Student: The target is an archaeal peptidylprolyl isomerase: MIFLTSFKIVTEALDPDGIGLWDALTGGEEPSDIILLNSSVVLEISYVDSTDTRVDVDVEIELRPDFAPIHVENFLKLTSDGKYDNTEFHRIIDNFMIQGGDIDHLEGRGGYAGKWFGYCNGQESNSSDDCDQSSWTIPDETSSENPGLLHESCTISMAKTAPPNTGGSQFFLIPEDSEPKHLNGVHTVFGEIVSGCEHVTAISEVPTSGESPVNTVQLKNAYIVV

The starting nanobody is: QVQLVESGGGLVQAGGSLRLSCAASGFTSDSLSMHWYRQAPGKEREWVAAIETSGGSTHYADSVKGRFTISRDNAKNTVYLQMNSLKPEDTAVYYCNVSSDKGGVPRFDYWGQGTQVTVSS

Co-folded model of the target and the binder:
């Protein structure tokens, strides 16, 4: 049997955009049904709660490749490579969001895409040869005409700078009772929190100096569940 | 809280020039990026230009590249937008914003009054 022909046919039928979601989920193996499963990521977060006690909590995110396939592939790649492990939620705003995933500098000045998606610091390029990894970005999967998923309570969305196509690794989580509609069509929502959103809310309420938490809010580990 | 005050707009004939200013107060550092957006009547707000505080890198929307130049004065916490060869389609309210270099997620209340630019044909 010609391996290449069978793989291409299955990949095209189940992943029409040619995105390597299959490889991220299976480590390169291909059972034909895996793309039909919901992909989830669990975030293991350590923070100091309202009783002044450091606690560990889990937040489970169901990813939505049907709306944002590139963002999902990027997030799964960064997760499976352990890039989110021992990062921080460096920016916390009560009644709005908690932001983290700076795999480069931890304090919010960095982050880059988990692989080459064709964008260098927001500019489309045919080759990664002239683009440092630290400048790898992903294209936006939202617009004002076709926003996809909206910024509703208990969702995950991509942080970026103001120019288009500047998402890297940073993301934000929206707590309960927050619906920042001004982000719709600008930031790409790529998943929904299906367990532990009450923890996102509690974390959003920790003491801050400016927008920085007084006590470190650590993303200890992120891992994929199928 | 960051306060952003845009100025320098006005009425200008096509082919003319304007220089916009944005004074930031309350919060600004060398690690922040500064941006210009614009909103034409009946359209969504669109990004125009950015200048990153680290390294001073500049970025432009394709529609303004080669005509607009963004610059900044860190001592005054001020960003400028030099607009040359203006076209009627540049008519909009221009807004500035300040965000972190890689992770800006703006609050809604960072959008002030803006400054009107009107380009007559």
């Amino acid at each position: 049997m010609i391996f290449l022909t069978s793989f291409k046919i299955v990949t095209e039928a189940l992943d029409p955009d040619g995105i390597g979601l299959w490889d991220a989920l299976t480590g390169g193996e291909e059972p034909s049904d895996i793309i039909l499963l919901n992909s989830s990521v669990v975030l293991e977060i350590s923070y100091v709660d309202s009783t002044d006690t450091r606690v560990d909590v889990d937040v489970e995110i169901e990813l939505r490749p049907d709306f944002a396939p590139i963002h999902v592939e990027n997030f799964l790649k960064l997760t499976s490579d352990g890039k989110y492990d021992n990062t921080e939620f460096h920016r916390i705003i009560d009644n709005f969001m908690i932001q983290g995933g700076d795999i480069d500098h931890l304090e919010g000045r960095g982050g880059y895409a988990g692989k080459w998606f064709g964008y260098c610091n927001g500019q489309e390029s045919n080759s990664s040869d002239d683009c440092d990894q630290s400048s790898w970005t992903i294209p936006d999967e939202t617009s004002s005409e076709n926003p996809g998923l909206l910024h509703e309570s208990c969702t995950i969305s991509m942080a970026k700078t103001a120019p288009p196509n500047t998402g890297g690794s940073q993301f934000f989580l929206i707590p309960e009772d927050s619906e920042p509609k001004h982000l719709n069509g600008v930031h790409t929502v790529f998943g929904e929190i299906v367990s532990g959103c009450e923890h996102v809310t509690a974390i959003s309420e920790v003491p801050t100096s400016g927008e920085s938490p007084v006590n470190t809010v650590q993303l200890k580990n992120a891992y994929i569940v199928v | 809280q960051v306060q952003l005050v845009e100025s320098g707009g006005g009425l200008v004939q096509a082919g003319g020039s304007l220089r916009l200013s944005c004074a930031a107060s309350g919060f600004t550092s060398d690690s922040l990026s500064m941006h210009w957006y614009r909103q034409a009547p009946g359209k969504e707000r669109e990004w125009v230009a950015a200048i990153e505080t680290s390294g001073g890198s500049t970025h432009y929307a394709d529609s303004v590249k080669g005509r607009f130049t963004i610059s900044r004065d860190n001592a005054k916490n001020t960003v400028y937008l030099q607009m040359n060869s203006l076209k009627p389609e540049d008519t909009a309210v221009y807004y500035c914003n300040v965000s972190s270099d890689k992770g800006g997620v703006p609050r809604f209340d960072y959008w002030g009054q803006g400054t009107q630019v009107t380009v007559s044909s």

Tutor: All structures and effects here come from a prediction model, and real binding may differ.

Student: Numbering each chain sequentially, will p.Val105Ile with p.Tyr110Trp, both in CDR3, let the binder engage more strongly?

Tutor: No, about as strongly, the model suggests. Neither version settles into a reliable pose, so no contacts can be compared. The starting sequence remains the working design.

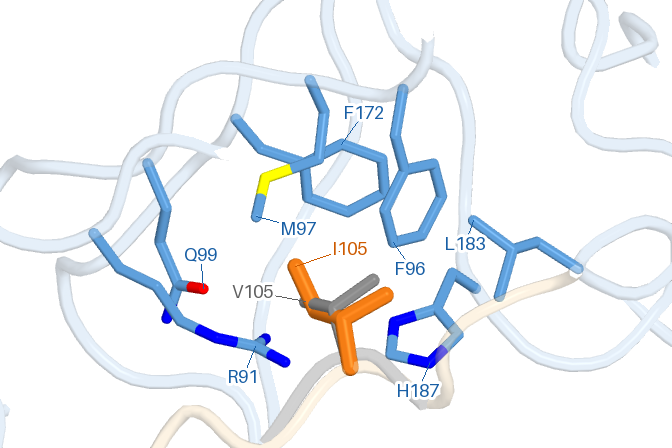
The p.Val105Ile change near target Phe96, Phe172 and Leu183, with the old side chain gray, the new orange and target residues blue. The close-ups each come from a single predicted structure, whose polar contacts are dashed; a bond that most other predictions lack is treated as absent in the text.

Student: How would you categorise p.Asp109Gln in CDR3?

Tutor: Strongly affinity-enhancing, by prediction. A credible pose emerges, with Gln109 resting against target His182 and hydrogen-bonding to its backbone. Replacing a negative charge with an amide that can donate hydrogen bonds plausibly helps. This becomes the working design.

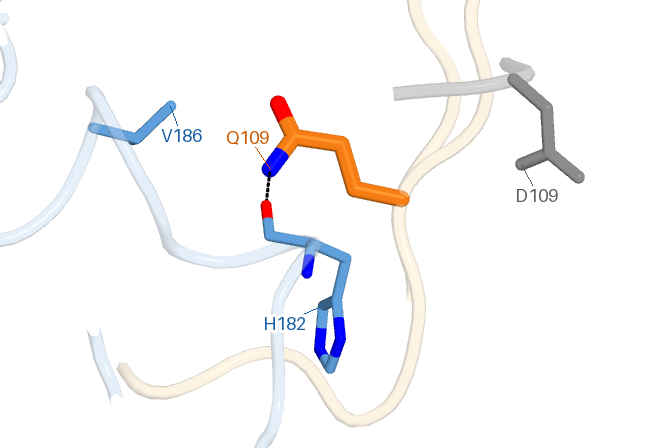
The p.Asp109Gln change near target His182 and Val186, with the old binder laid onto the new pose.

Student: Might p.Val105Ile alone now bind more poorly?

Tutor: Yes, much poorer binding is expected. Both residues nestle among target Phe96, Phe172 and Leu183, but isoleucine trades Met97 for His187. Binder Glu44 and Gly104 lose hydrogen bonds, and Pro106 leaves target His187. The extra carbon may unsettle this particular pose, so valine stays.

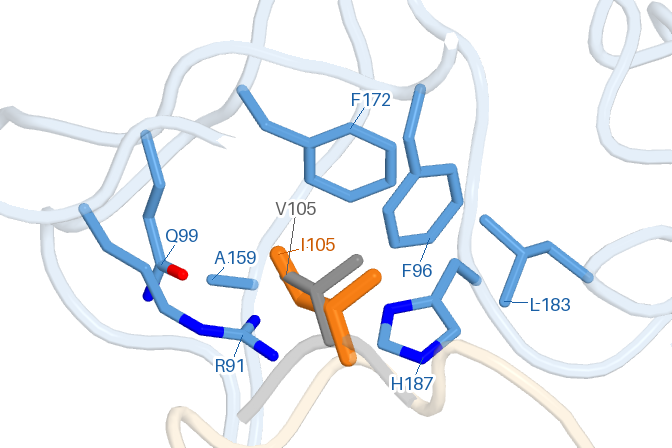
The p.Val105Ile change among target Phe96, Phe172, Leu183 and His187.

Student: True or false: p.Asp101Tyr with p.Pro106Leu, both in CDR3, would favor binding.

Tutor: True, with a large predicted gain. Asp101 has no consistent partner, whereas tyrosine lies against target Thr161 and Ala162 and hydrogen-bonds to Lys160. Leu106 shifts the packing from target Leu183 and His187 to His182 and Val186, keeping a backbone hydrogen bond to His182 and adding one to His187. Both changes are kept, though this variant cannot divide the credit.

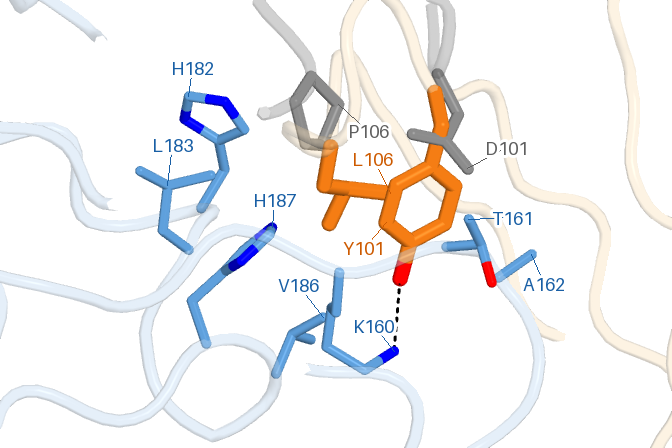
The p.Asp101Tyr and p.Pro106Leu changes beside target Lys160, Thr161, Ala162, His182, Val186 and His187.

Student: Will p.Leu106Phe strengthen engagement?

Tutor: No, it is predicted to weaken it greatly. Leucine's fit against target His182 and Val186 gives way to an uncertain pose, perhaps because a rigid ring is too bulky here. Leucine stays.

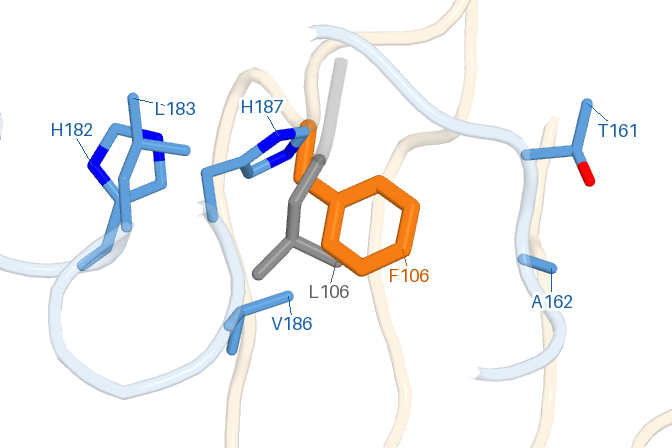
The p.Leu106Phe change near target His182, Val186 and His187.

Student: Which category fits p.Ser33Trp, in CDR1?

Tutor: Affinity-enhancing, in the model. Serine only grazes target Ala162, while tryptophan covers both Ala162 and Pro163. Its broad ring probably suits these small nonpolar side chains. It joins the working design.

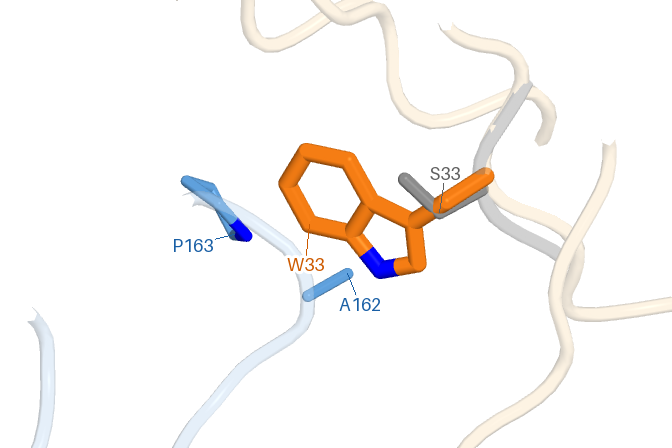
The p.Ser33Trp change beside target Ala162 and Pro163.

Student: Might p.Val105Ile bind more poorly in this background?

Tutor: No, binding should be similar. Isoleucine keeps valine's contacts with target Phe96, Phe172 and Leu183 and adds Met97 and Gln99, without evident benefit. Its effect apparently depends on the surrounding residues. Valine remains.

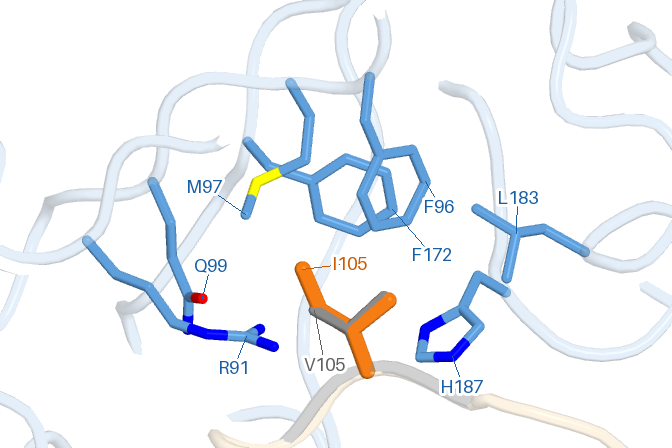
The p.Val105Ile change among target Phe96, Met97, Gln99, Phe172 and Leu183.

Student: True or false: p.Tyr101Ser would favor binding.

Tutor: False; it is expected to disfavor binding. Tyrosine covers target Thr161 and Ala162, but serine merely brushes Ala162. Binder Lys102 also loses packing against target Arg91 and Glu211, while binder Arg107 pairs with Glu211 but approaches the like-charged Arg91. The ring's surface seems to matter, and tyrosine stays.

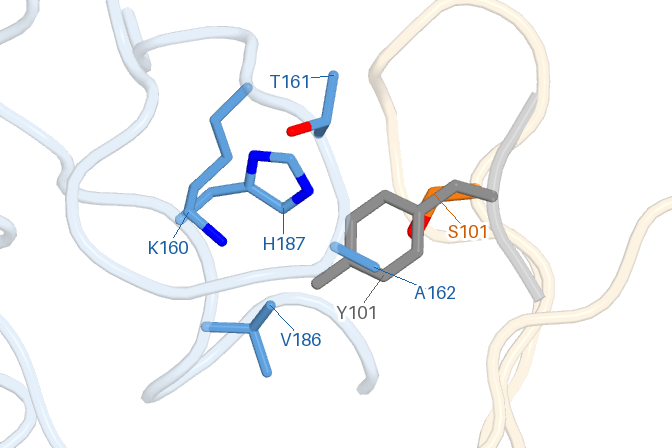
The p.Tyr101Ser change beside target Thr161 and Ala162.

Student: Will p.Leu106Trp give a stronger hold?

Tutor: No, a far weaker one is predicted. As with phenylalanine, no dependable pose replaces leucine's arrangement at target His182, Val186 and His187. This reinforces the inference that aromatics fit poorly here, and the change is dropped.

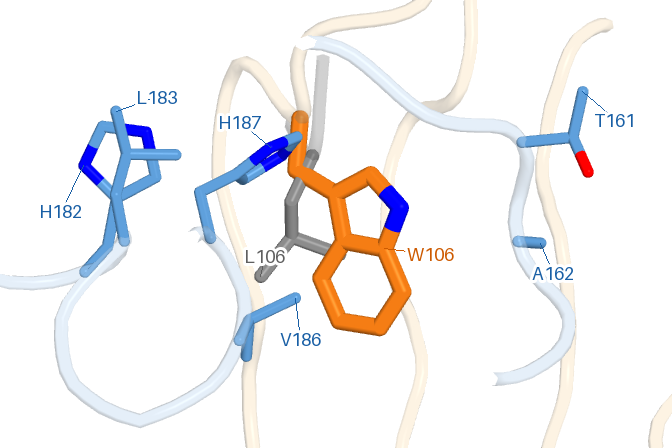
The p.Leu106Trp change near target His182, Val186 and His187.

Student: How would you categorise the reversion p.Leu106Pro?

Tutor: Sharply affinity-reducing, by prediction. Packing returns to target Leu183 and His187, and the backbone hydrogen bond to His187 disappears, possibly because proline lacks a backbone NH. Binder Trp33 leaves target Pro163, and binder Tyr60 and Lys65 lose their bonds to target Gln123. New hydrogen bonds from Tyr101 evidently fail to compensate. Leucine matters in its own right and stays.

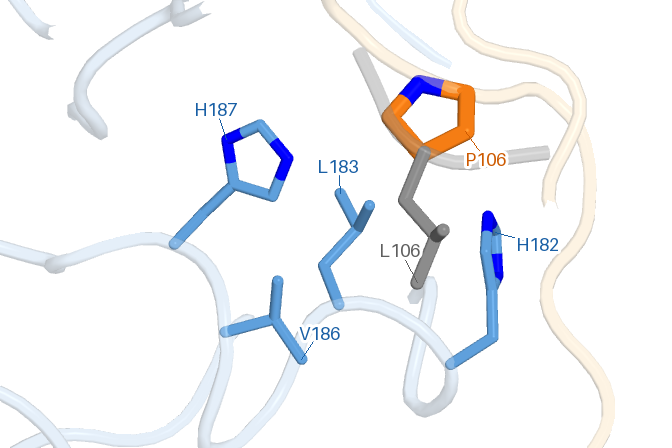
The p.Leu106Pro change beside target His182, Leu183, Val186 and His187.

Student: Might p.Lys102Gly, in CDR3, bind more poorly?

Tutor: No, similar binding is expected. Lysine's packing on target Arg91 and Glu211 and its salt bridge to Glu211 vanish, but the backbone bond to Arg91 survives. Binder Arg107 takes over the salt bridge, which may offset the loss despite its nearness to Arg91. The working design is unchanged.

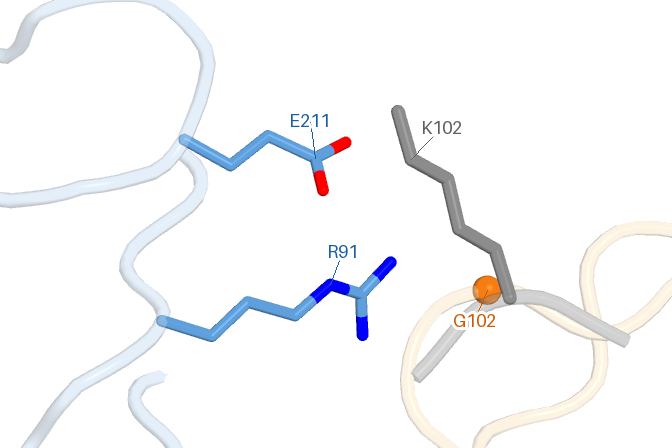
The p.Lys102Gly change beside target Arg91 and Glu211.

Student: True or false: p.Tyr101Phe would favor binding.

Tutor: False; binding should be essentially unaffected. Phenylalanine still covers target Thr161 and Ala162 and also touches Lys160. Tyrosine's earlier hydrogen bond to Lys160 is already absent from the working design, so the hydroxyl looks dispensable. With no gain, tyrosine stays.

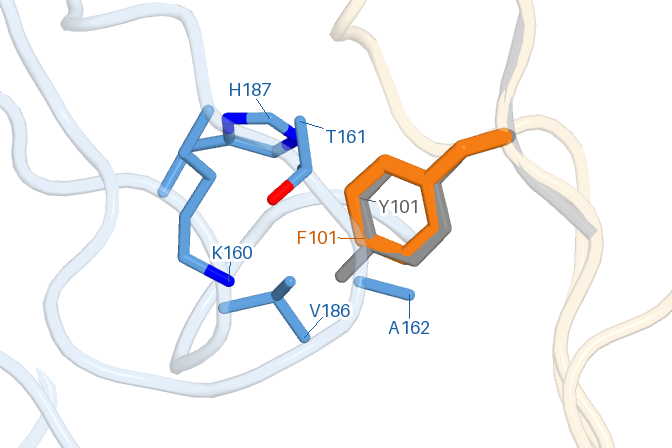
The p.Tyr101Phe change beside target Lys160, Thr161 and Ala162.

Student: Will p.Trp33Asn let the binder engage more strongly?

Tutor: No, far less strongly, the model predicts. Like serine, asparagine hardly reaches target Ala162 and misses Pro163. Small polar side chains apparently cannot replace the ring's coverage, so tryptophan stays.

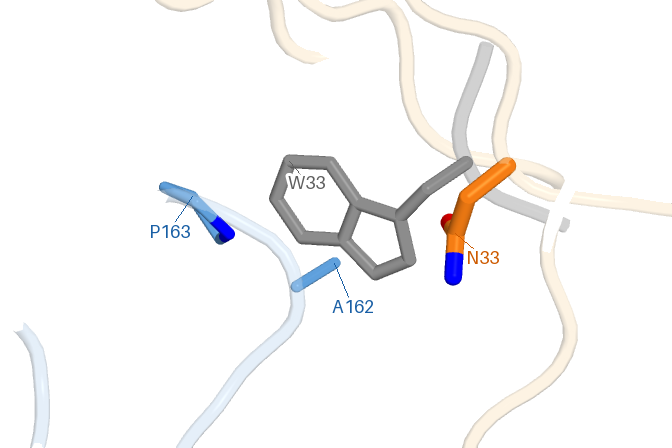
The p.Trp33Asn change beside target Ala162 and Pro163.

Student: Where does p.Gly104Val, in CDR3, fall?

Tutor: It is predicted to be strongly affinity-reducing. Valine keeps glycine's backbone bond to target Lys160 and adds packing on Ala159 and Lys160, while the salt bridge to target Glu211 passes from binder Lys102 to Arg107. These contacts don't explain the drop; perhaps the loop needs glycine's flexibility. Glycine stays.

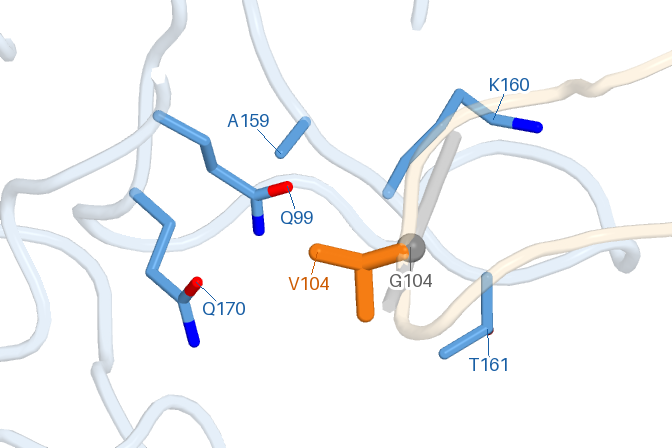
The p.Gly104Val change beside target Ala159 and Lys160.

Student: Might p.Gly103Asn, next door, bind more poorly?

Tutor: No, binding should be comparable. Asparagine preserves the backbone bond to target Gln99 and leans on Arg91. There seems to be room for this side chain but no reward, so it is not adopted.

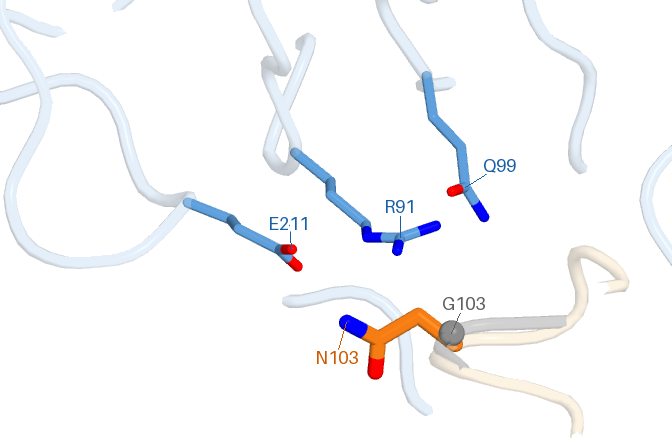
The p.Gly103Asn change beside target Arg91 and Gln99.

Student: Which design is best overall?

Tutor: The one carrying p.Ser33Trp, p.Asp101Tyr, p.Pro106Leu and p.Asp109Gln, with a confident modelled interface and far better predicted binding than the start: QVQLVESGGGLVQAGGSLRLSCAASGFTSDSLWMHWYRQAPGKEREWVAAIETSGGSTHYADSVKGRFTISRDNAKNTVYLQMNSLKPEDTAVYYCNVSSYKGGVLRFQYWGQGTQVTVSS

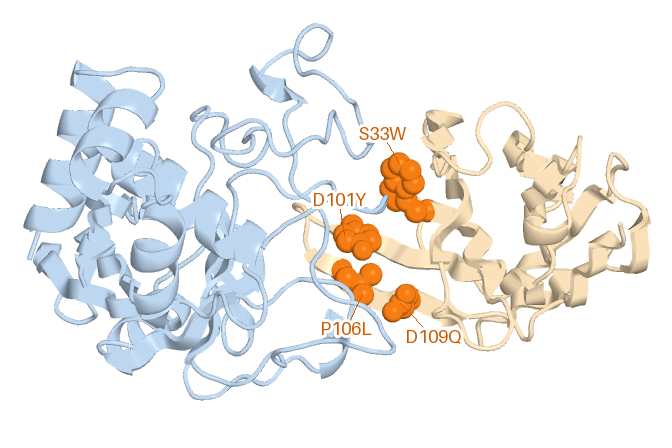
The final complex, with the target pale blue, the binder pale orange and side chains that differ from the start as orange spheres.

Student: What does this target want from a binder?

Tutor: The predictions favor a CDR3 whose backbone, from 102 to 106, hydrogen-bonds to target Arg91, Gln99, Lys160, His182 and His187. They favor glycine at 104, valine at 105 against target Phe96, Phe172 and Leu183, and leucine at 106 against His182 and Val186. The target's Thr161 to Pro163 stretch suits aromatic cover: tyrosine or phenylalanine at binder 101 and tryptophan at 33.

Glutamine at 109 is favored over aspartate because the pose first appears with it, though it has no steady contact in the final complex. Framework residues add hydrogen bonds to target Gln123, Ser143, Glu145 and Asn146, and binder 102 and 103 tolerate the substitutions tried.

The predictions argue against aromatics or proline at 106, valine at 104, and small polar residues at 33 or 101. Isoleucine at 105 is neutral at best.